The binder covered a largely nonpolar face of its target, a bacterial response regulatory domain-containing protein. A helix rich in methionine and leucine formed most of this surface, with serine, histidine and threonine at one end and a glutamate near the other. Beside it ran a loop carrying proline and phenylalanine.

Target sequence: MRRKKVLLVDDSHTVLMLHQMMMVERGYETLIARDGLEALARVEVEAPDLVVLDIHMPHLDGLQTCRALRERESTRHTPIILCSTRMEPASVQAGFDSGCTDYLTKPFAGSELAALLNRYLGSERGTRGD

The starting design, a 77-residue minibinder: MRTFKELILAMVEALREEYRAEYTPEEFAEIARILDKYEAIFRAKEDEDELMAYLMKLDRDLNRLFEEIRRRRGGEN

Predicted complex (target, then binder):
């Protein structure tokens, strides 16, 4: 059975650990990056199926990271979900202008993130089917 | 599959173990006080939105402490 691989990008170890636990229990394989530069390096090696990307990070922020991911052939079409603490119309628009697939505000329920992942990755459930 | 609350509580335990090993006893005592505070809050709440809001506060309080610890160690400012 092949699991979908999700790259989690956030400078918070607390948030990463929680999101990783949440994803693993739902059958996803997880990769972690602590900033945008690490995320860019990681995608060249790991080829994730989806990226969850926090906007507020040191060095290379999430908007810059999203734009850089879209400029790379390997990740040009990879679903990218941006996360932010505020849903200002201008901030949401900047996210989509950077090339993200969808946008979540923090705080959000774990079910919201899971529903988004199911939407963009589809289901590989069917405990015996694949 | 664990509930969101159960996942948060498991995460707090994992952080405690990691930080106990990573920081000095004095530094860890400060970290543990923060973790204990939020663990008690998480145990008392059921609403996922409230749990997430307090999770973000835990994250901010820890990051503030880590910045302070870093300042003490290196005199970065």
């Amino acid at each position: 059975m092949r699991r979908k691989k999700v790259l989690l990008v956030d400078d918070s170890h607390t948030v990463l650990m929680l999101h990783q636990m949440m994803m693993v229990e739902r059958g996803y394989e997880t990769l972690i990056a602590r900033d945008g530069l690490e995320a860019l390096a990681r995608v060249e090696v790991e080829a994730p199926d989806l990226v969850v990307l926090d906007i507020h990070m040191p060095h290379l922020d999430g908007l810059q990271t999203c734009r850089a991911l879209r400029e790379r052939e390997s990740t040009r079409h990879t679903p990218i979900i941006l996360c932010s603490t505020r849903m200002e119309p201008a901030s949401v628009q900047a996210g989509f202008d950077s090339g993200c697939t969808d946008y979540l505000t923090k705080p959000f329920a774990g079910s919201e993130l899971a529903a988004l992942l199911n939407r963009y990755l589809g289901s590989e459930r069917g405990t015996r089917g694949d | 599959m664990r509930t969101f609350k159960e996942l948060i509580l498991a995460m707090v335990e994992a952080l405690r173990e990691e930080y106990r090993a990573e920081y000095t006893p004095e530094e860890f005592a400060e970290i543990a006080r923060i973790l204990d505070k939020y663990e008690a809050i998480f145990r008392a709440k059921e609403d996922e939105d409230e749990l997430m809001a307090y999770l973000m506060k835990l994250d901010r309080d820890l990051n503030r402490l880590f910045e302070e610890i870093r300042r003490r160690r290196g005199g970065e400012n």

The binder's first helix lay along the target helix from H13 to M22, and its N-terminal loop reached target E25 and R26. Its third helix spanned the surface from target S12 to P107 and F108. All structures and effects on binding described here were computed, not measured.

## Step 1: D49T

D49, in the binder's third helix, had no stable contact with the target. What D49T did, in the prediction, was boost binding, and the variant became the current lead. T49 rested against target P107, binder E48 gained hydrogen bonds to the backbone of target G110 and S111, and binder F4 traded target M22 for G110. Threonine probably suited the nonpolar proline ring better than a carboxylate had.

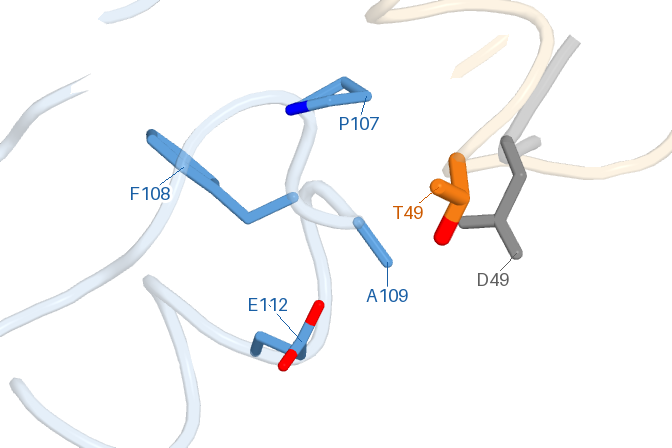
D49T near target P107, F108, A109 and E112, with the old side chain gray, the new one orange and target residues blue. Only one of the repeated predictions is pictured each time, with dashes for its possible hydrogen bonds; only those that persist from model to model count as bonds in the text.

## Step 2: D59Q

Farther along the third helix, binder D59 hydrogen-bonded to target S12 and lay against T14. After D59Q, the binder showed a large loss in predicted affinity relative to the current lead. Glutamine bonded to target S12 and T14 and to the backbone of H13 and T14, while binder M11 and A14 lost contact with target L18 and M17, respectively. The added hydrogen bonds apparently could not compensate for a longer, uncharged side chain.

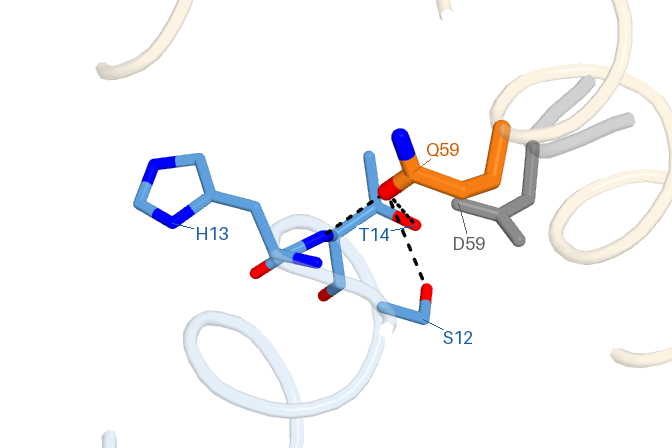
D59Q beside target S12, H13 and T14.

## Step 3: L7V

L7, in the binder's first helix, touched target M21 and M22. L7V against the current lead was a tie in modelled binding, so leucine stayed. Valine reached only M21, and binder I8 lost target L18, but binder F4 regained target M22, which may have offset those losses.

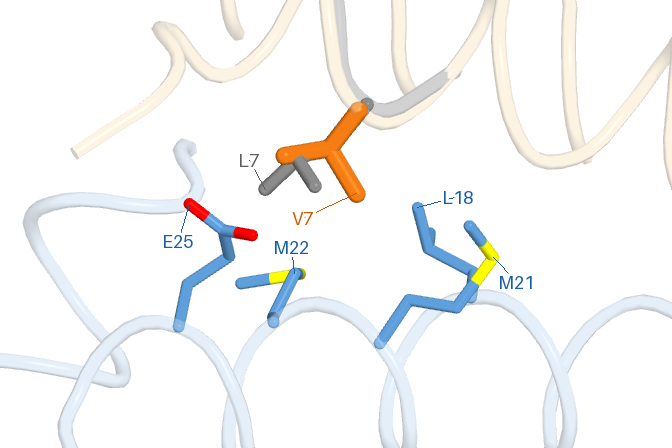
L7V with target L18, M21, M22 and E25.

## Step 4: I8T

The neighboring binder residue, I8, sat against target L18. The computed estimate was that I8T left binding essentially unchanged, and it was not adopted. Threonine only grazed L18. Binder M11 lost target T14, while binder F4 and L55 picked up target M22 and V15, respectively. Close packing at position 8 seemed dispensable when nearby side chains could adjust.

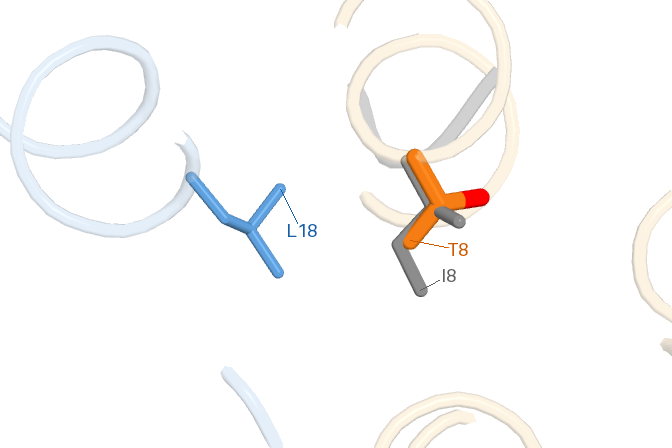
I8T opposite target L18.

## Step 5: L15A

In the current lead, L15 of the binder's first helix contacted target M17. The L15A variant was one to drop, predicted to bind less well. Alanine still touched M17, but binder A14 no longer did, and binder E18 stopped packing against target H13. The bulk of leucine may have held these neighbors in place.

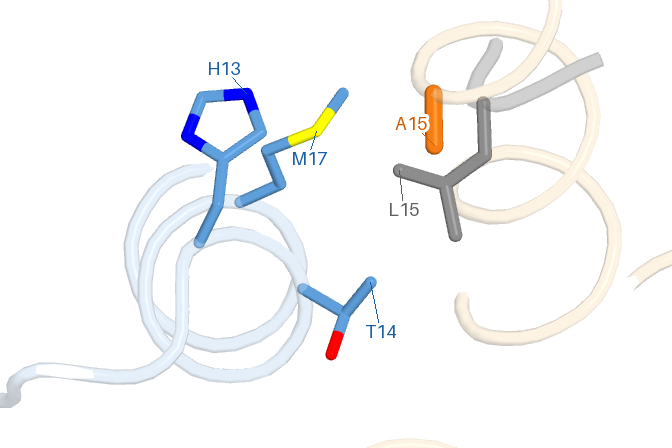
L15A near target H13, T14 and M17.

## Step 6: E18S

Binder E18, late in the first helix, lay against target H13 and hydrogen-bonded to it. What E18S did was sharply reduce predicted binding. Serine made no lasting contact with the target, and binder A14 lost target M17. Although serine can form hydrogen bonds, it was probably too short to reach the histidine.

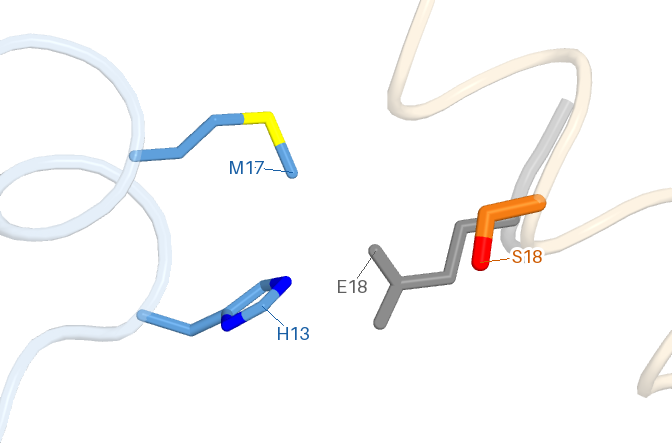
E18S with target H13 and M17.

## Step 7: R2E

R2, in the binder's N-terminal loop, held target E25 through a salt bridge, packing and a backbone hydrogen bond. After R2E, the binder showed lower computed affinity than the current lead. Only the backbone bond survived, although binder F4 gained target M22. The likely cost was the lost pairing of opposite charges, with one acid now placed near another.

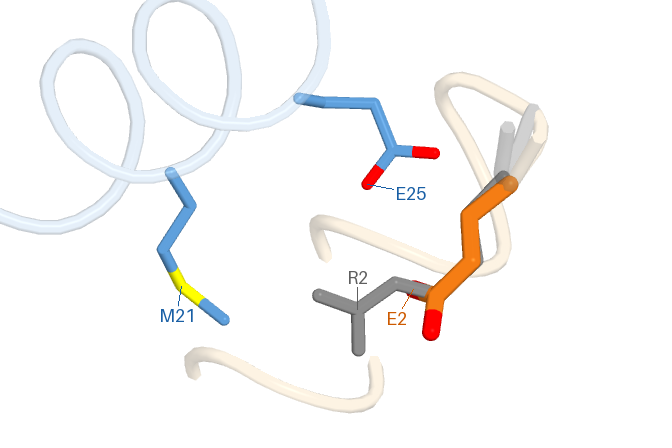
R2E near target M21 and E25.

## Step 8: R2Y

The same binder arginine, the salt-bridge partner of target E25, was next changed to tyrosine. Between R2Y and the current lead, the predicted advantage in binding went to the lead. Tyrosine kept both the backbone bond and the packing against E25, but could form no salt bridge. Both substitutions thus pointed to positive charge as the useful feature here.

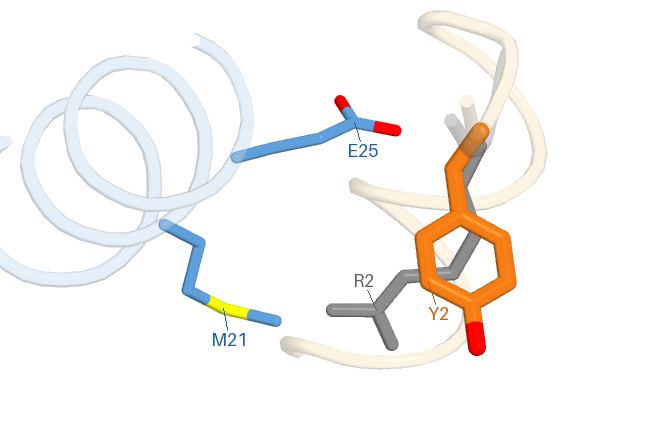
R2Y near target M21 and E25.

## Step 9: D59H

Histidine replaced binder D59, which bonded to target S12 and touched T14. The expectation from the calculation was that D59H greatly weakened binding. Histidine bonded to S12 and pressed against it but lost T14, and binder E48 lost its bond to the backbone of target G110. A bulky, mostly neutral ring appeared a poor substitute for a compact anion.

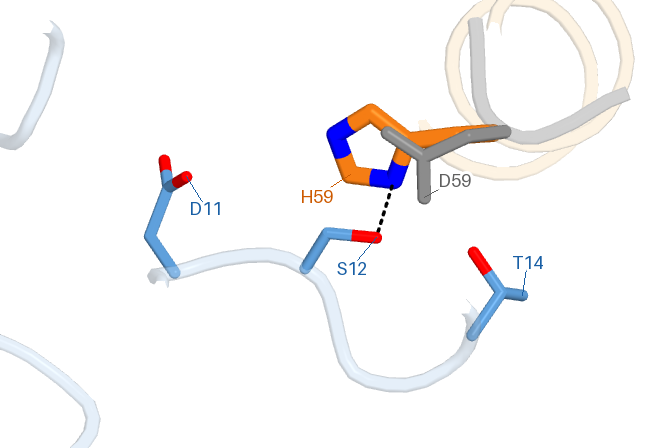
D59H beside target D11, S12 and T14.

## Step 10: I8V

Changing binder I8 to valine shortened the side chain facing target L18 by one carbon. The I8V variant brought no predicted gain or loss in binding, and isoleucine was retained. Valine still met L18 and the other contacts held, suggesting that the extra carbon contributed little.

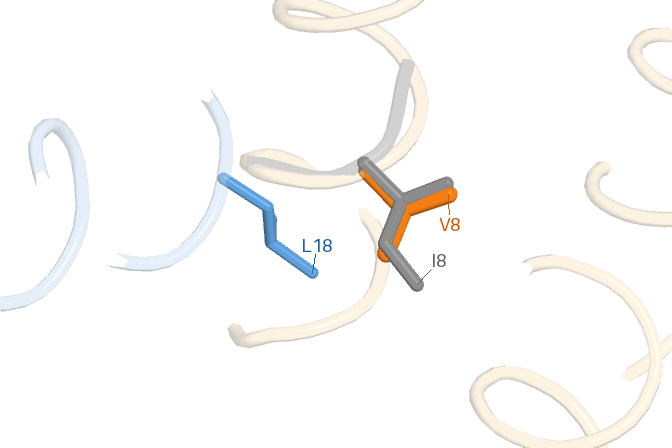
I8V opposite target L18.

## Step 11: D59N

Binder D59, next to target S12 and T14, was changed to its amide counterpart. What D59N did was cut modelled binding severely. Asparagine hydrogen-bonded to both target residues, though it no longer packed against T14. Because it is nearly the size of aspartate, the best explanation across the glutamine, histidine and asparagine variants was the missing negative charge. The target helix began at H13, and the N-terminal end of a helix generally favors a nearby anion.

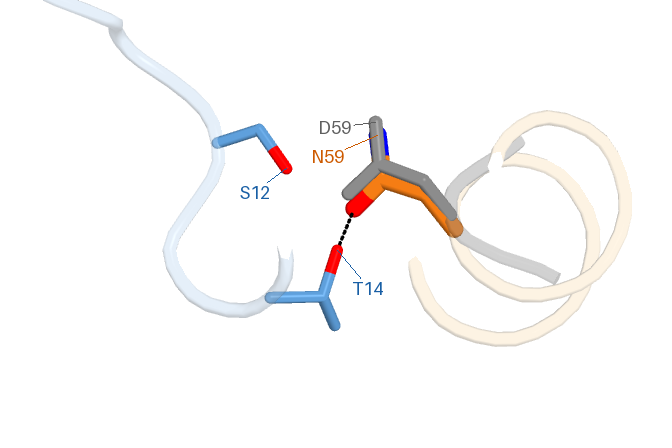
D59N beside target S12 and T14.

## Step 12: E18M

Methionine took the place of binder E18, the hydrogen-bonding and packing partner of target H13. After E18M, the binder showed a loss in predicted affinity relative to the current lead. Methionine lay against the histidine without bonding to it. The penalty was milder than with serine, suggesting that both the reach of glutamate and its carboxylate mattered.

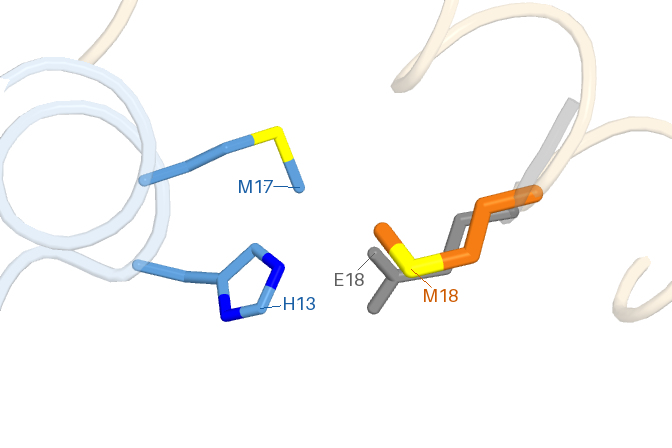
E18M with target H13 and M17.

## Step 13: L55V

L55, in the binder's third helix, touched target T14 in the current lead. When L55V was set against that lead, the advantage in computed binding went to the variant, which became the current lead with D49T retained. Valine contacted target L18 instead. Binder F4 regained target M22, while binder L7 and M11 both let go of target M21. The smaller side chain may have let the helices settle more favorably, though the contacts alone did not explain the gain.

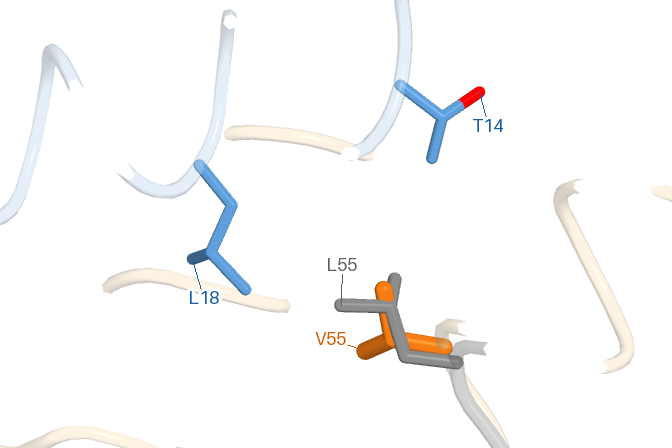
L55V with target T14 and L18.

## Step 14: K57E

Binder K57, also in the third helix, made no persistent contact with the target. The estimate was that K57E left binding about the same, and lysine stayed. Glutamate likewise remained clear of the target, which probably explained why reversing the charge mattered little. Binder M52 gained contact with target V15 and binder D59 a hydrogen bond to target T14, without evident benefit.

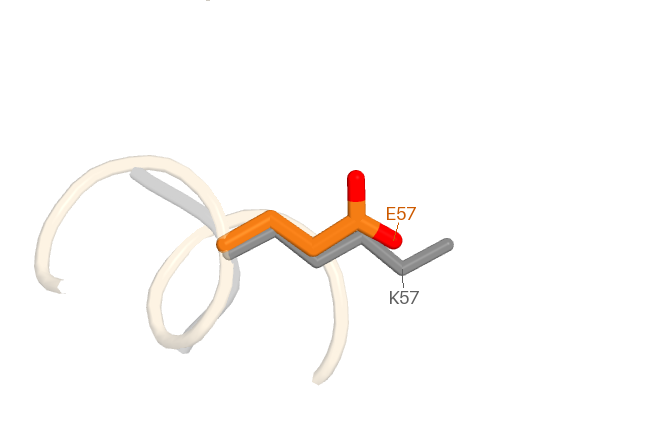
K57E on the binder, with no target residue near enough to be drawn.

## Step 15: I8W

Binder I8, still resting on target L18, was changed to tryptophan. The I8W variant was one to drop, with far weaker predicted binding. Tryptophan touched L18, but binder F4 lost its own contact there. Target T14 gained packing from binder L58 and a hydrogen bond from binder D59, to no avail. Since threonine and valine had been tolerated, the large indole ring probably crowded the interface.

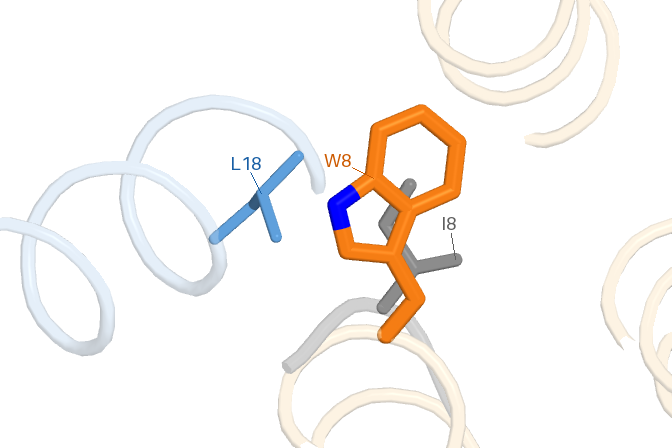
I8W opposite target L18.

## Step 16: A14R

A14, in the binder's first helix, touched target M17. What A14R did, in effect, was leave predicted binding as it was, and the change was not kept. Arginine extended across target M17 and M21, while binder E18 lost its packing against target H13. The gain and the loss may have cancelled.

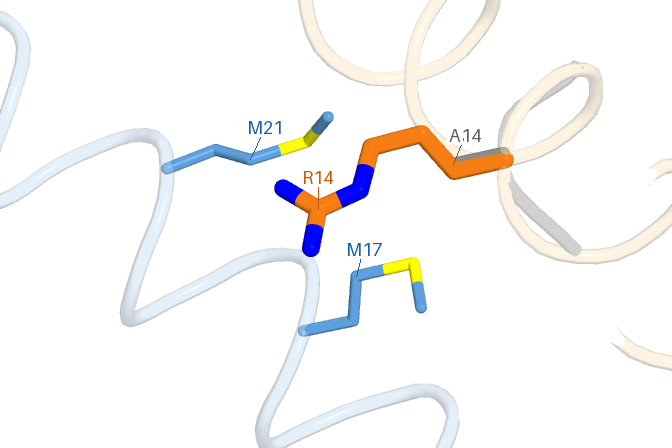
A14R with target M17 and M21.

## Step 17: E17R

Binder E17 lay in the first helix without a regular partner on the target. After E17R, the binder showed parity with the current lead in modelled affinity, so glutamate remained. Arginine found no partner either, and other contacts were undisturbed, as would be expected for a position outside the interface.

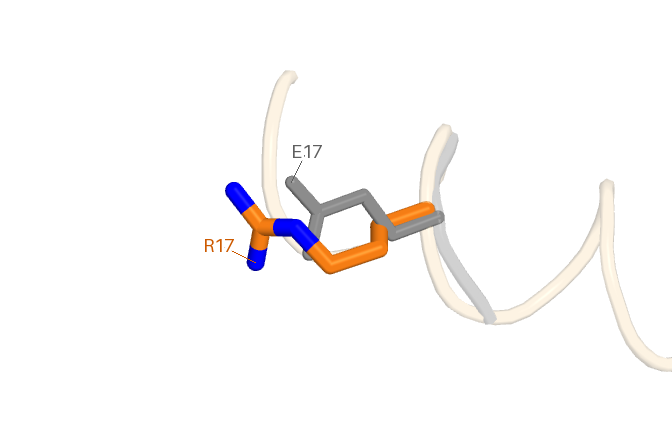
E17R on the binder, with no target residue close enough to appear.

## Step 18: M52Y

M52, in the binder's third helix, lay against P107 and F108 of the target loop. Between M52Y and the current lead, predicted binding favored the variant, which took over as lead with D49T and L55V carried along. Tyrosine kept both contacts, added target L18, H19 and K106, and hydrogen-bonded to H19. Binder T49 gained contact with target F108 and a bond to the backbone of A109, and binder D59 bonded to target T14. The ring probably filled the space between the target's helix and loop while offering the histidine a polar partner.

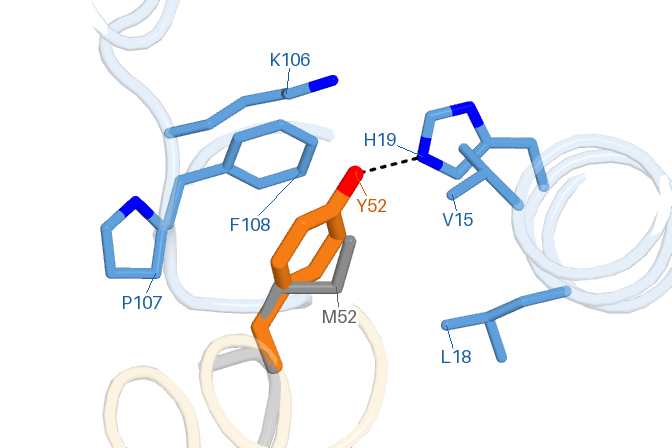
M52Y among target V15, L18, H19, K106, P107 and F108.

## Step 19: F4Q

F4, early in the binder's first helix, touched target L18, M22 and G110. The prediction was that F4Q left binding roughly unchanged, and phenylalanine was kept. Glutamine gave up that packing for a hydrogen bond to the backbone of G110. Binder E48 lost its bonds to target G110 and S111, and binder D59 its bond to target T14. The contacts did not explain why these losses cost so little.

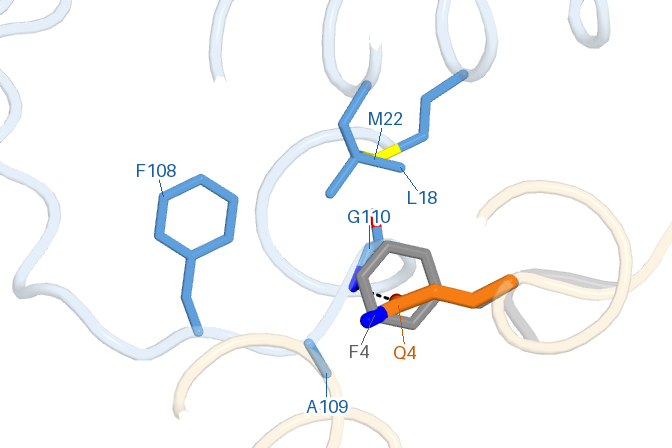
F4Q near target L18, M22, F108, A109 and G110.

## The resulting design

The best design of the series combined D49T, L55V and M52Y. It was predicted to bind far better than the starting design, and its interface was modelled with confidence.

Final sequence: MRTFKELILAMVEALREEYRAEYTPEEFAEIARILDKYEAIFRAKEDETELYAYVMKLDRDLNRLFEEIRRRRGGEN

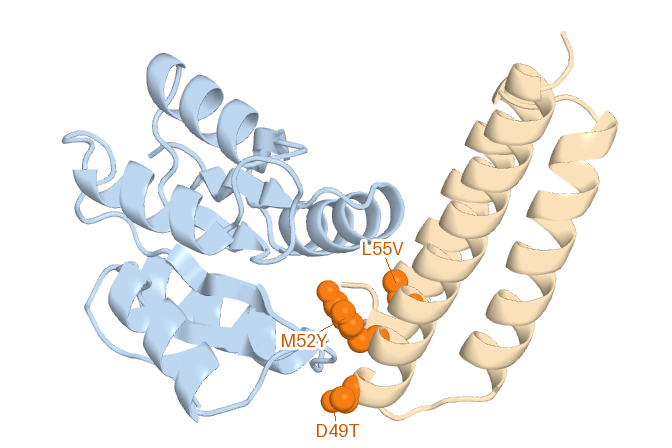
The whole final complex, with the target pale blue, the binder pale orange and the side chains that differ from the start as orange spheres.

## What the target wanted from a binder

The predictions favored charged anchors at both ends of the target helix. At one end, these were binder D59 against target S12 and T14, and binder E18 against target H13. At the other, binder R2 paired with target E25. Every replacement tried at these positions lowered predicted binding, even those that added hydrogen bonds.

Between the anchors, the models favored nonpolar side chains of suitable size over target M17 and L18: leucine over alanine at binder position 15, valine over leucine at 55, and a modest side chain at 8. Toward the target loop around P107, they preferred threonine to aspartate at binder position 49, and at 52 a tyrosine that also reached target H19. Binder positions 4, 7, 14, 17 and 57 each tolerated the one change tried, without benefit.

By these predictions, the things to avoid were removing or reversing an anchor's charge, trimming binder L15 to alanine, and placing a ring as large as tryptophan at binder position 8.